Reading a minibinder's interface with a YncE family protein

A tyrosine on a strand of the target, a YncE family protein from Streptomyces, offers a binder both an aromatic ring and a backbone edge for hydrogen bonding. A 73-residue minibinder is modelled against the surface around it. Every structure and outcome here is a computer's estimate, and none has been measured.

Target sequence: MHLTSTGKLLAGEVRMEPDPVSRLGRHAPGRLTVFSAGTRRQLGELEVGLCPLTITSSPDGRIAYVSCVASSTVDIVDLQTLRGLARLDIAKLGEPGAHGLAYIPRPA

Starting binder sequence: RFYEVVQGFDLSRADDGTRTFLFLLEDASDPASPHHLLVRATVAGDVSELEIIGAKPAPAPPFSDAEIRAAKR

Structure prediction before any mutation:
């Protein structure tokens, strides 16, 4: 659960569905649920990727970033509209050679 | 191998609706030796492009506030 600077509580739910091969089931699209921290009321919910383990937000509290570790995706969510802005495929960042040397800033 | 967003920034929104984000990602595949990535994402409609701006392999410290500000340009 994550508290935004705008007073919203964000909760991620890992969803599972039956699988004929695995007793534990298989991952299903997860859920992000948004609450008002002040009133404790649910403001809305939306579908996100598989296993939404880590949630953080922009400093102004308007955008949520949901790390969905089983799908290797990041959902970018507009917290004012409660709609997904994008789903980034971050799996390719883990390929050999994608990790570089220490940060080297560009000249202006 | 999987990454988690440690911190994200909404940098800009262009007139055509293109949005730019900056992410500090952590590679949590080995919790004893995490890697940190600084990644710029450009989102235009259904198309997303990722650019690695910097990387700090373990045991390097995380990106500093100054490095993050420079990457926001």

That tyrosine is Y65. At the start, the binder's V5, F21 and F23 lie against it, and the binder's D10 makes a backbone hydrogen bond to it. Nearby, the binder's Y3, V39, L50 and I52 gather around the target's L93. Each variant carries one mutation in the binder and is compared with the working design, the best so far, which stays in place unless a variant beats it.

Could R to A at position 73 give the binder a tighter hold on the target?

Result: No, the predicted hold stays similar. The arginine, at the very end of the binder, only grazes the target's R106, and alanine makes no lasting contact. The long, charged side chain seems to contribute little.

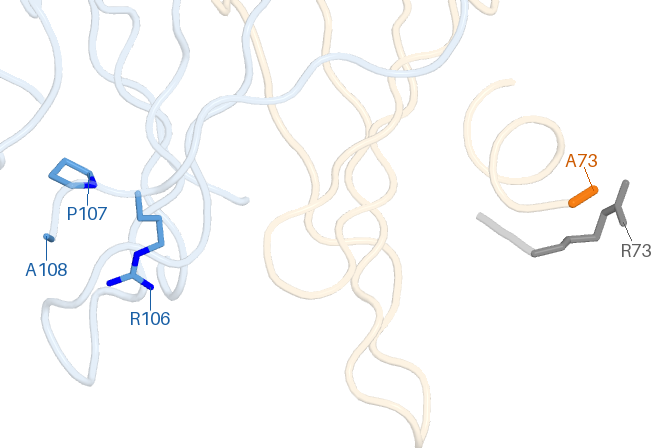
R to A at binder position 73 near target R106, P107 and A108, with the old side chain gray, the new one orange and target residues blue. Throughout, dashed lines are the polar contacts of just the one model drawn; the text goes by what most predictions agree on, which may be fewer bonds.

Does V to E at position 43 reduce how well the binder holds on?

Result: Yes, the predicted hold is reduced. Valine, on the binder's third strand, rests against the target's A86. Glutamate loses that contact, and the binder docks differently. A small nonpolar surface is probably a poor neighbour for a charge that prefers water.

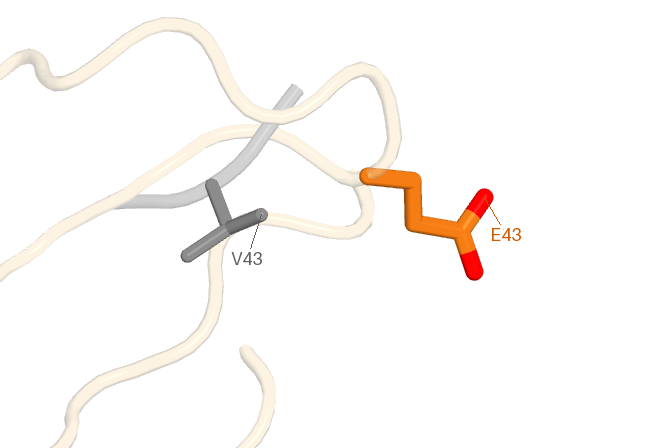
V to E at position 43, with the old binder laid onto the new pose and no target residue near enough to draw.

Does F to Y at position 23 confer improved recognition of the target?

Result: No, predicted recognition becomes far worse. Phenylalanine on the second strand sits among the target's Y65, I76 and L88, whereas with tyrosine no placement of the binder can be trusted. The added hydroxyl may lack both room and a hydrogen-bond partner in this greasy patch.

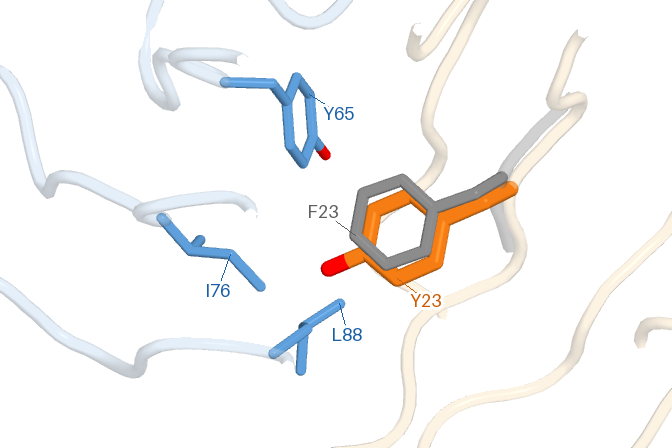
F to Y at position 23, with target Y65, I76 and L88.

Would A to L at position 55 give the target a stronger partner than the working design?

Result: No, an equivalent one is predicted. Alanine on the fourth strand brushes the target's H99 and A102, and leucine finds no stable contact. Extra hydrophobic bulk presumably helps only when it has a surface to settle against.

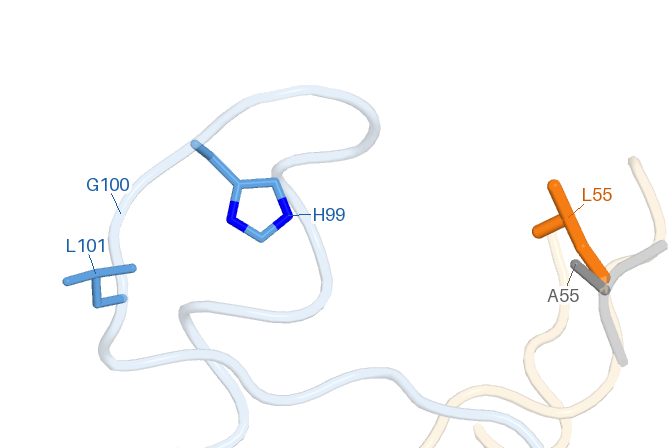
A to L at position 55, with target H99, G100 and L101.

Could F to N at position 21 tighten the binder's hold?

Result: No, the modelled hold is looser. The second-strand phenylalanine lies against the target's Y65 and I76. Asparagine still touches Y65 and even hydrogen-bonds to it, but no longer reaches I76. The new bond apparently does not repay the loss of a broad nonpolar face.

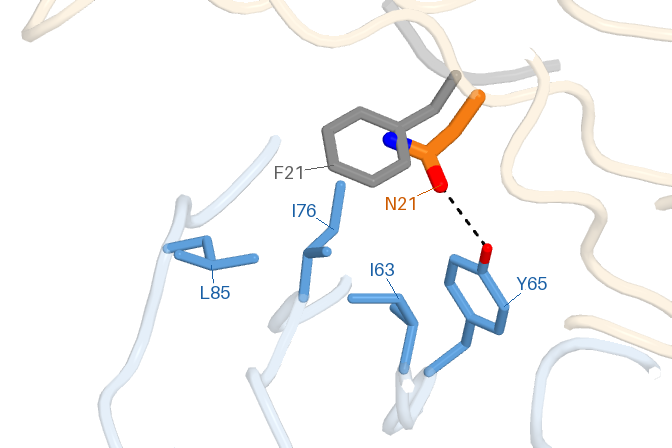
F to N at position 21, with target I63, Y65, I76 and L85.

Does G to S at position 54 weaken the binder's grip?

Result: No, the predicted grip is about the same. This fourth-strand glycine skims the target's Y103, while serine has no lasting contact. The binder's E4 also loses touch with the target's V69, at no evident cost.

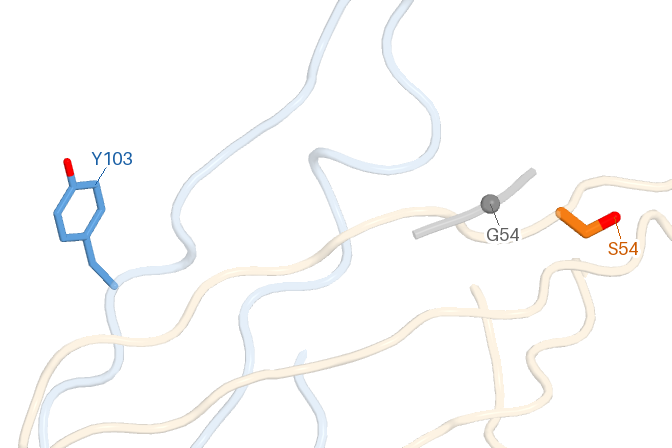
G to S at position 54, with target Y103.

Does A to M at position 55 improve recognition of the target?

Result: No, computed recognition is essentially unaffected. Alanine's faint contacts with the target's H99 and A102 go, and methionine puts nothing steady in their place. A long, flexible side chain thus fares like branched leucine, suggesting that there is room here but little to grasp.

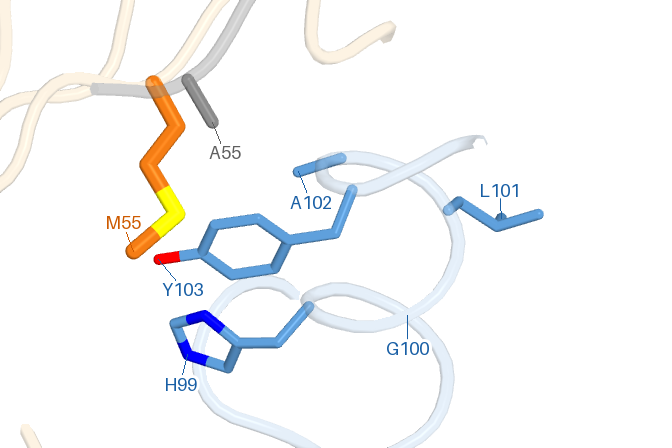
A to M at position 55, with target H99 through Y103.

Would F to L at position 23 make the binder a stronger partner?

Result: Yes, a stronger partner is predicted, and this becomes the working design. Leucine keeps the contact with the target's Y65 but gives up I76 and L88. The binder shifts, and its F9 gains a backbone hydrogen bond to Y65. A smaller nonpolar side chain may let the binder's first strand seat more closely, which would also fit the poor showing of the bulkier tyrosine.

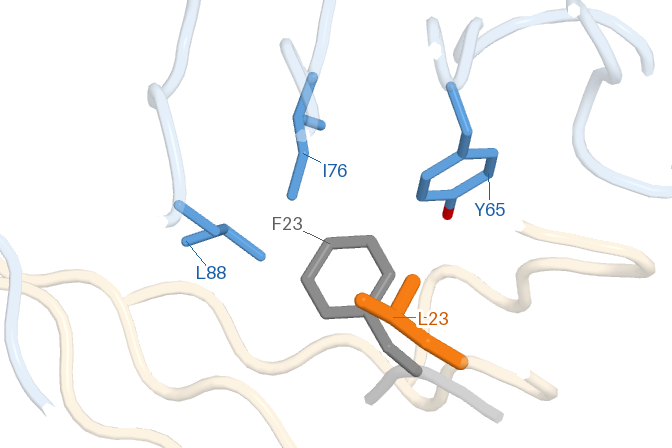
F to L at position 23, with target Y65, I76 and L88.

Could P to V at position 57 give a tighter hold?

Result: Yes, the predicted hold is tighter, and the mutation is carried forward. Neither residue at this fourth-strand position has a steady contact with the target. The binder moves, its L37 meeting the target's H99, while its F2 leaves the target's V69 and its V39 leaves the target's L93. Proline lacks a backbone NH and restricts the chain's shape, so removing it may help the strand settle.

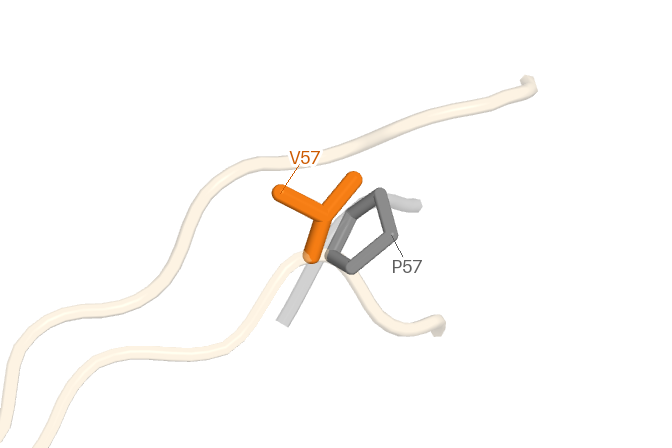
P to V at position 57, with no target residue near enough to draw.

Does R to I at position 19 reduce the binder's hold?

Result: Yes, the computed hold is reduced. The second-strand arginine lies along the target's L85, which the shorter isoleucine hardly reaches. The binder's D10 also ends up near the target's D60, pairing like charges. Arginine may supply both reach and a positive charge that eases this repulsion.

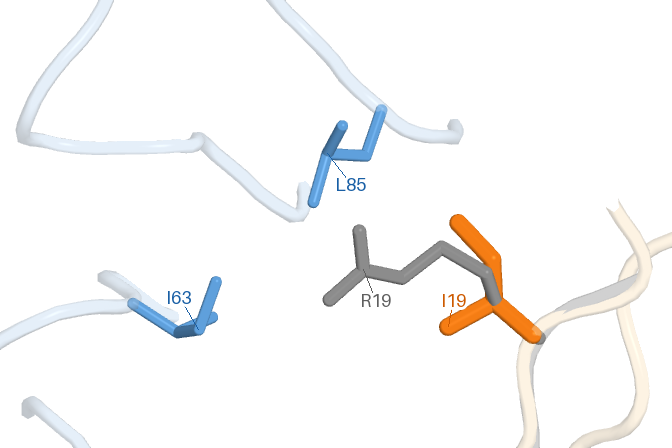
R to I at position 19, with target I63 and L85.

Does V to E at position 57 confer better recognition?

Result: No, predicted recognition is about the same, so valine stays. Glutamate, like valine, makes no lasting contact with the target. That two such different side chains perform alike suggests the earlier gain came from removing proline.

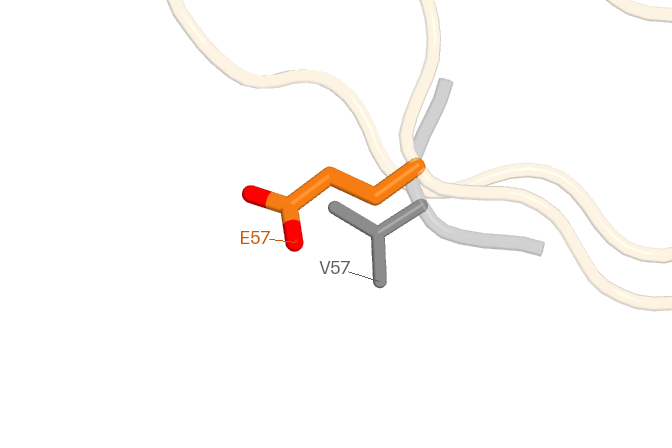
V to E at position 57, with no target residue near enough to draw.

Would L to I at position 23 give the target a stronger partner?

Result: No, the modelled partner is equivalent, and leucine stays. Both isomers touch the target's Y65. Elsewhere, the binder's Y3 and L37 lose their contacts with the target's L93 and H99 respectively, without apparent penalty. Moderate size and nonpolar character seem to matter more here than where the side chain branches.

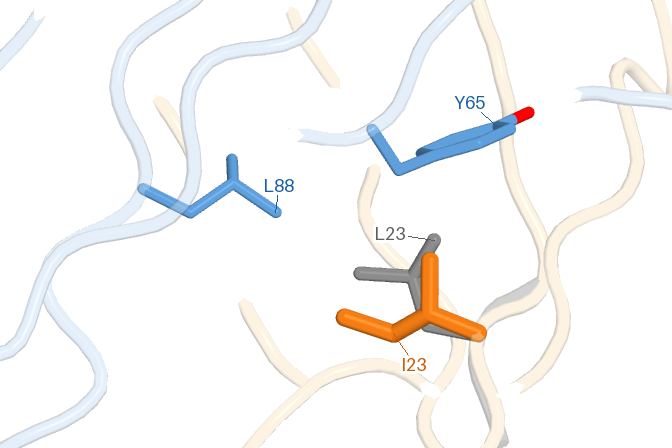
L to I at position 23, with target Y65 and L88.

Could E to I at position 67 tighten the hold?

Result: No, a looser hold is predicted. This position lies in the binder's helix, and neither residue touches the target steadily, so contacts do not explain the result. Isoleucine may simply suit an exposed helix less well than glutamate does.

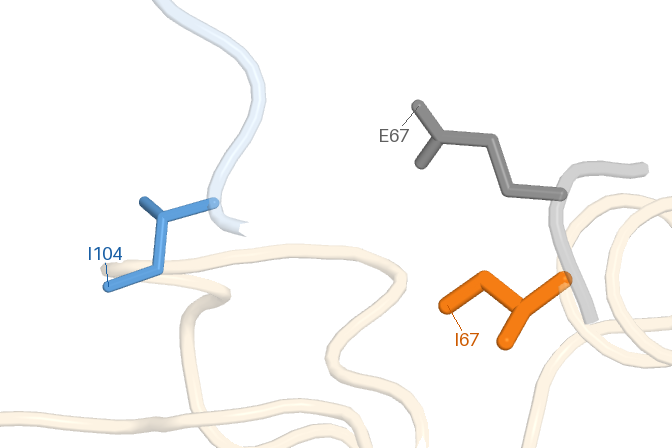
E to I at position 67, with target I104.

Does R to P at position 1 weaken the binder's hold?

Result: No, the predicted hold becomes firmer, and this is the new working design. Arginine at the binder's tip touches the target's G94 and shares a backbone hydrogen bond with it. Proline rests against the target's E95 instead. The binder's Y3 moves from the target's L93 and G94 to P96, where the binder's H35 joins it. Aromatic rings fit well against proline rings, so this new arrangement along the target's loop may outweigh the lost bond.

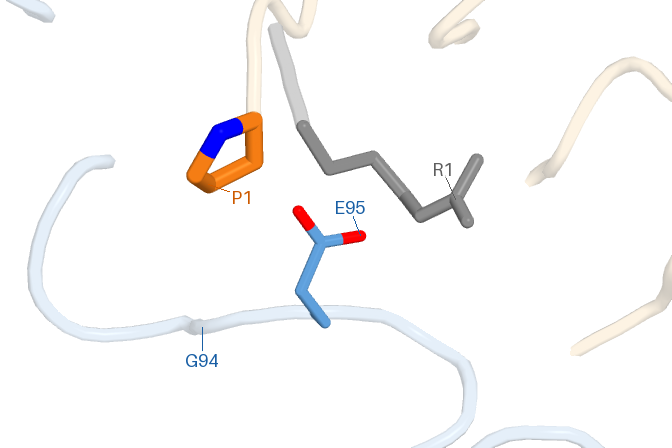
R to P at position 1, with target G94 and E95.

Does I to R at position 52 improve recognition?

Result: No, predicted recognition worsens. The fourth-strand isoleucine nestles against the target's L93, whereas arginine hydrogen-bonds to that residue's backbone. The binder shifts, and its Y3 and H35 come away from the target's P96. As at position 21, a polar bond seems a poor trade for nonpolar contact.

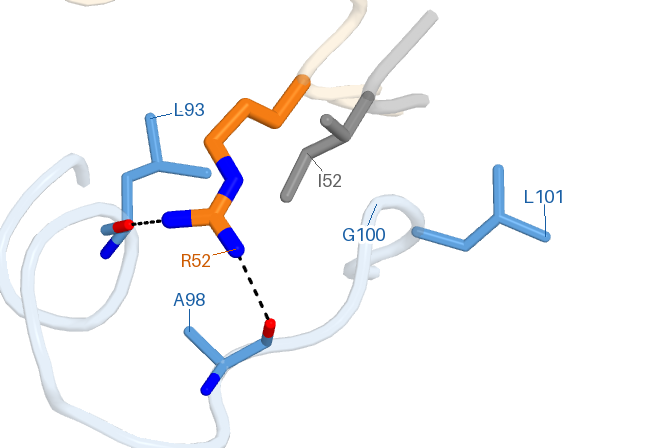
I to R at position 52, with target L93, A98, G100 and L101.

Would L to F at position 25 make a stronger partner?

Result: No, an equivalent one is predicted, and leucine stays. On the second strand, leucine only brushes the target's L93, while phenylalanine reaches V74, I90 and L93. The binder's Y3 returns to the target's L93 and G94, but Y3 and H35 leave the target's P96, and the binder's V5 leaves the target's T56. The gains and losses appear to cancel.

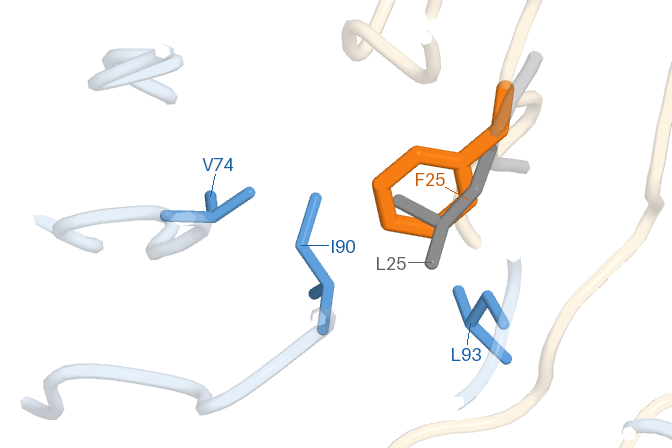
L to F at position 25, with target V74, I90 and L93.

Could A to P at position 55 give a tighter hold?

Result: No, the computed hold is looser. Alanine by now grazes the target's L101, A102 and Y103, and proline keeps none of these contacts. The binder shifts: its F2 regains the target's V69, but its Y3 and H35 lose the target's P96 and its V5 loses the target's T56. Since leucine and methionine were tolerated in the starting design, the likely cause is proline's distortion of the strand.

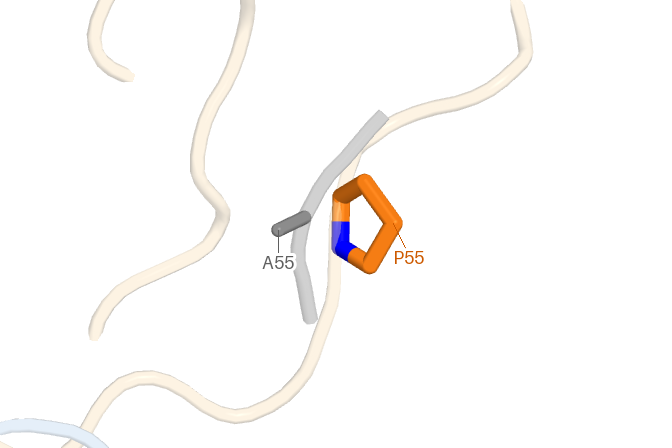
A to P at position 55, with the old binder laid onto the new pose and no target residue near enough to draw.

Does F to I at position 63 reduce the binder's hold?

Result: Yes, the predicted hold is reduced. Neither side chain in this binder loop makes lasting contact with the target, yet the binder moves and its Y3 and H35 part from the target's P96. The effect seems indirect, perhaps because the phenylalanine supports the binder's own fold.

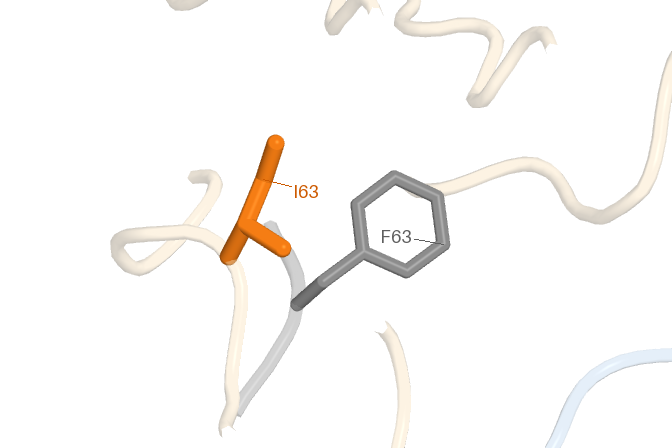
F to I at position 63, with the old binder laid onto the new pose and no target residue near enough to draw.

The best design overall combines F to L at position 23, P to V at position 57 and R to P at position 1. It is predicted to bind far better than the starting design, and its interface is modelled with confidence.

Final binder sequence: PFYEVVQGFDLSRADDGTRTFLLLLEDASDPASPHHLLVRATVAGDVSELEIIGAKVAPAPPFSDAEIRAAKR

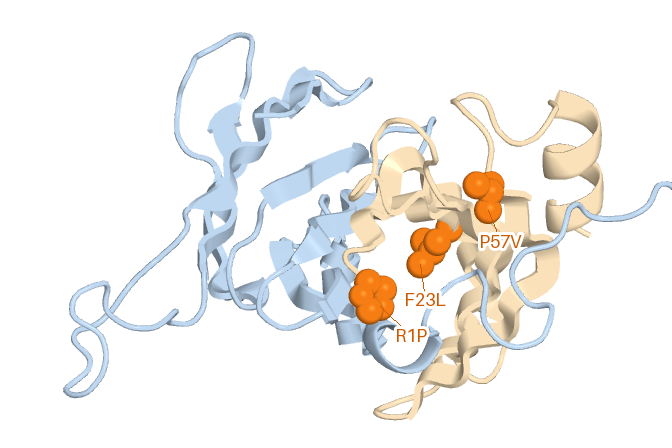
The whole final complex, with the target pale blue, the binder pale orange and the side chains that differ from the start as orange spheres.

The predictions favor a binder whose first strand runs along the target's Y65 and S67, with backbone hydrogen bonds from binder positions 5, 9 and 10. The binder's E4 adds a hydrogen bond to the target's T54, and its V5 fits against the target's T56, Y65 and V74. Around Y65, the favored side chains are a broad nonpolar one, phenylalanine, at binder position 21 and a medium aliphatic one, leucine or isoleucine, at 23.

Beyond that core, the predictions favor nonpolar cover for the target's A86, L88, I90 and L93, supplied by the binder's L37, A41, V43, L50 and I52. They also favor the long arginine at position 19 beside the target's L85, and proline at position 1, with the binder's Y3 and H35 against the target's P96.

They disfavor tyrosine at binder position 23, polar or charged replacements at 21, 43 and 52, and proline in the fourth strand at 55 or 57. Isoleucine in place of the binder's F63 or E67 is also best avoided, since even residues with no steady target contact can change the predicted hold.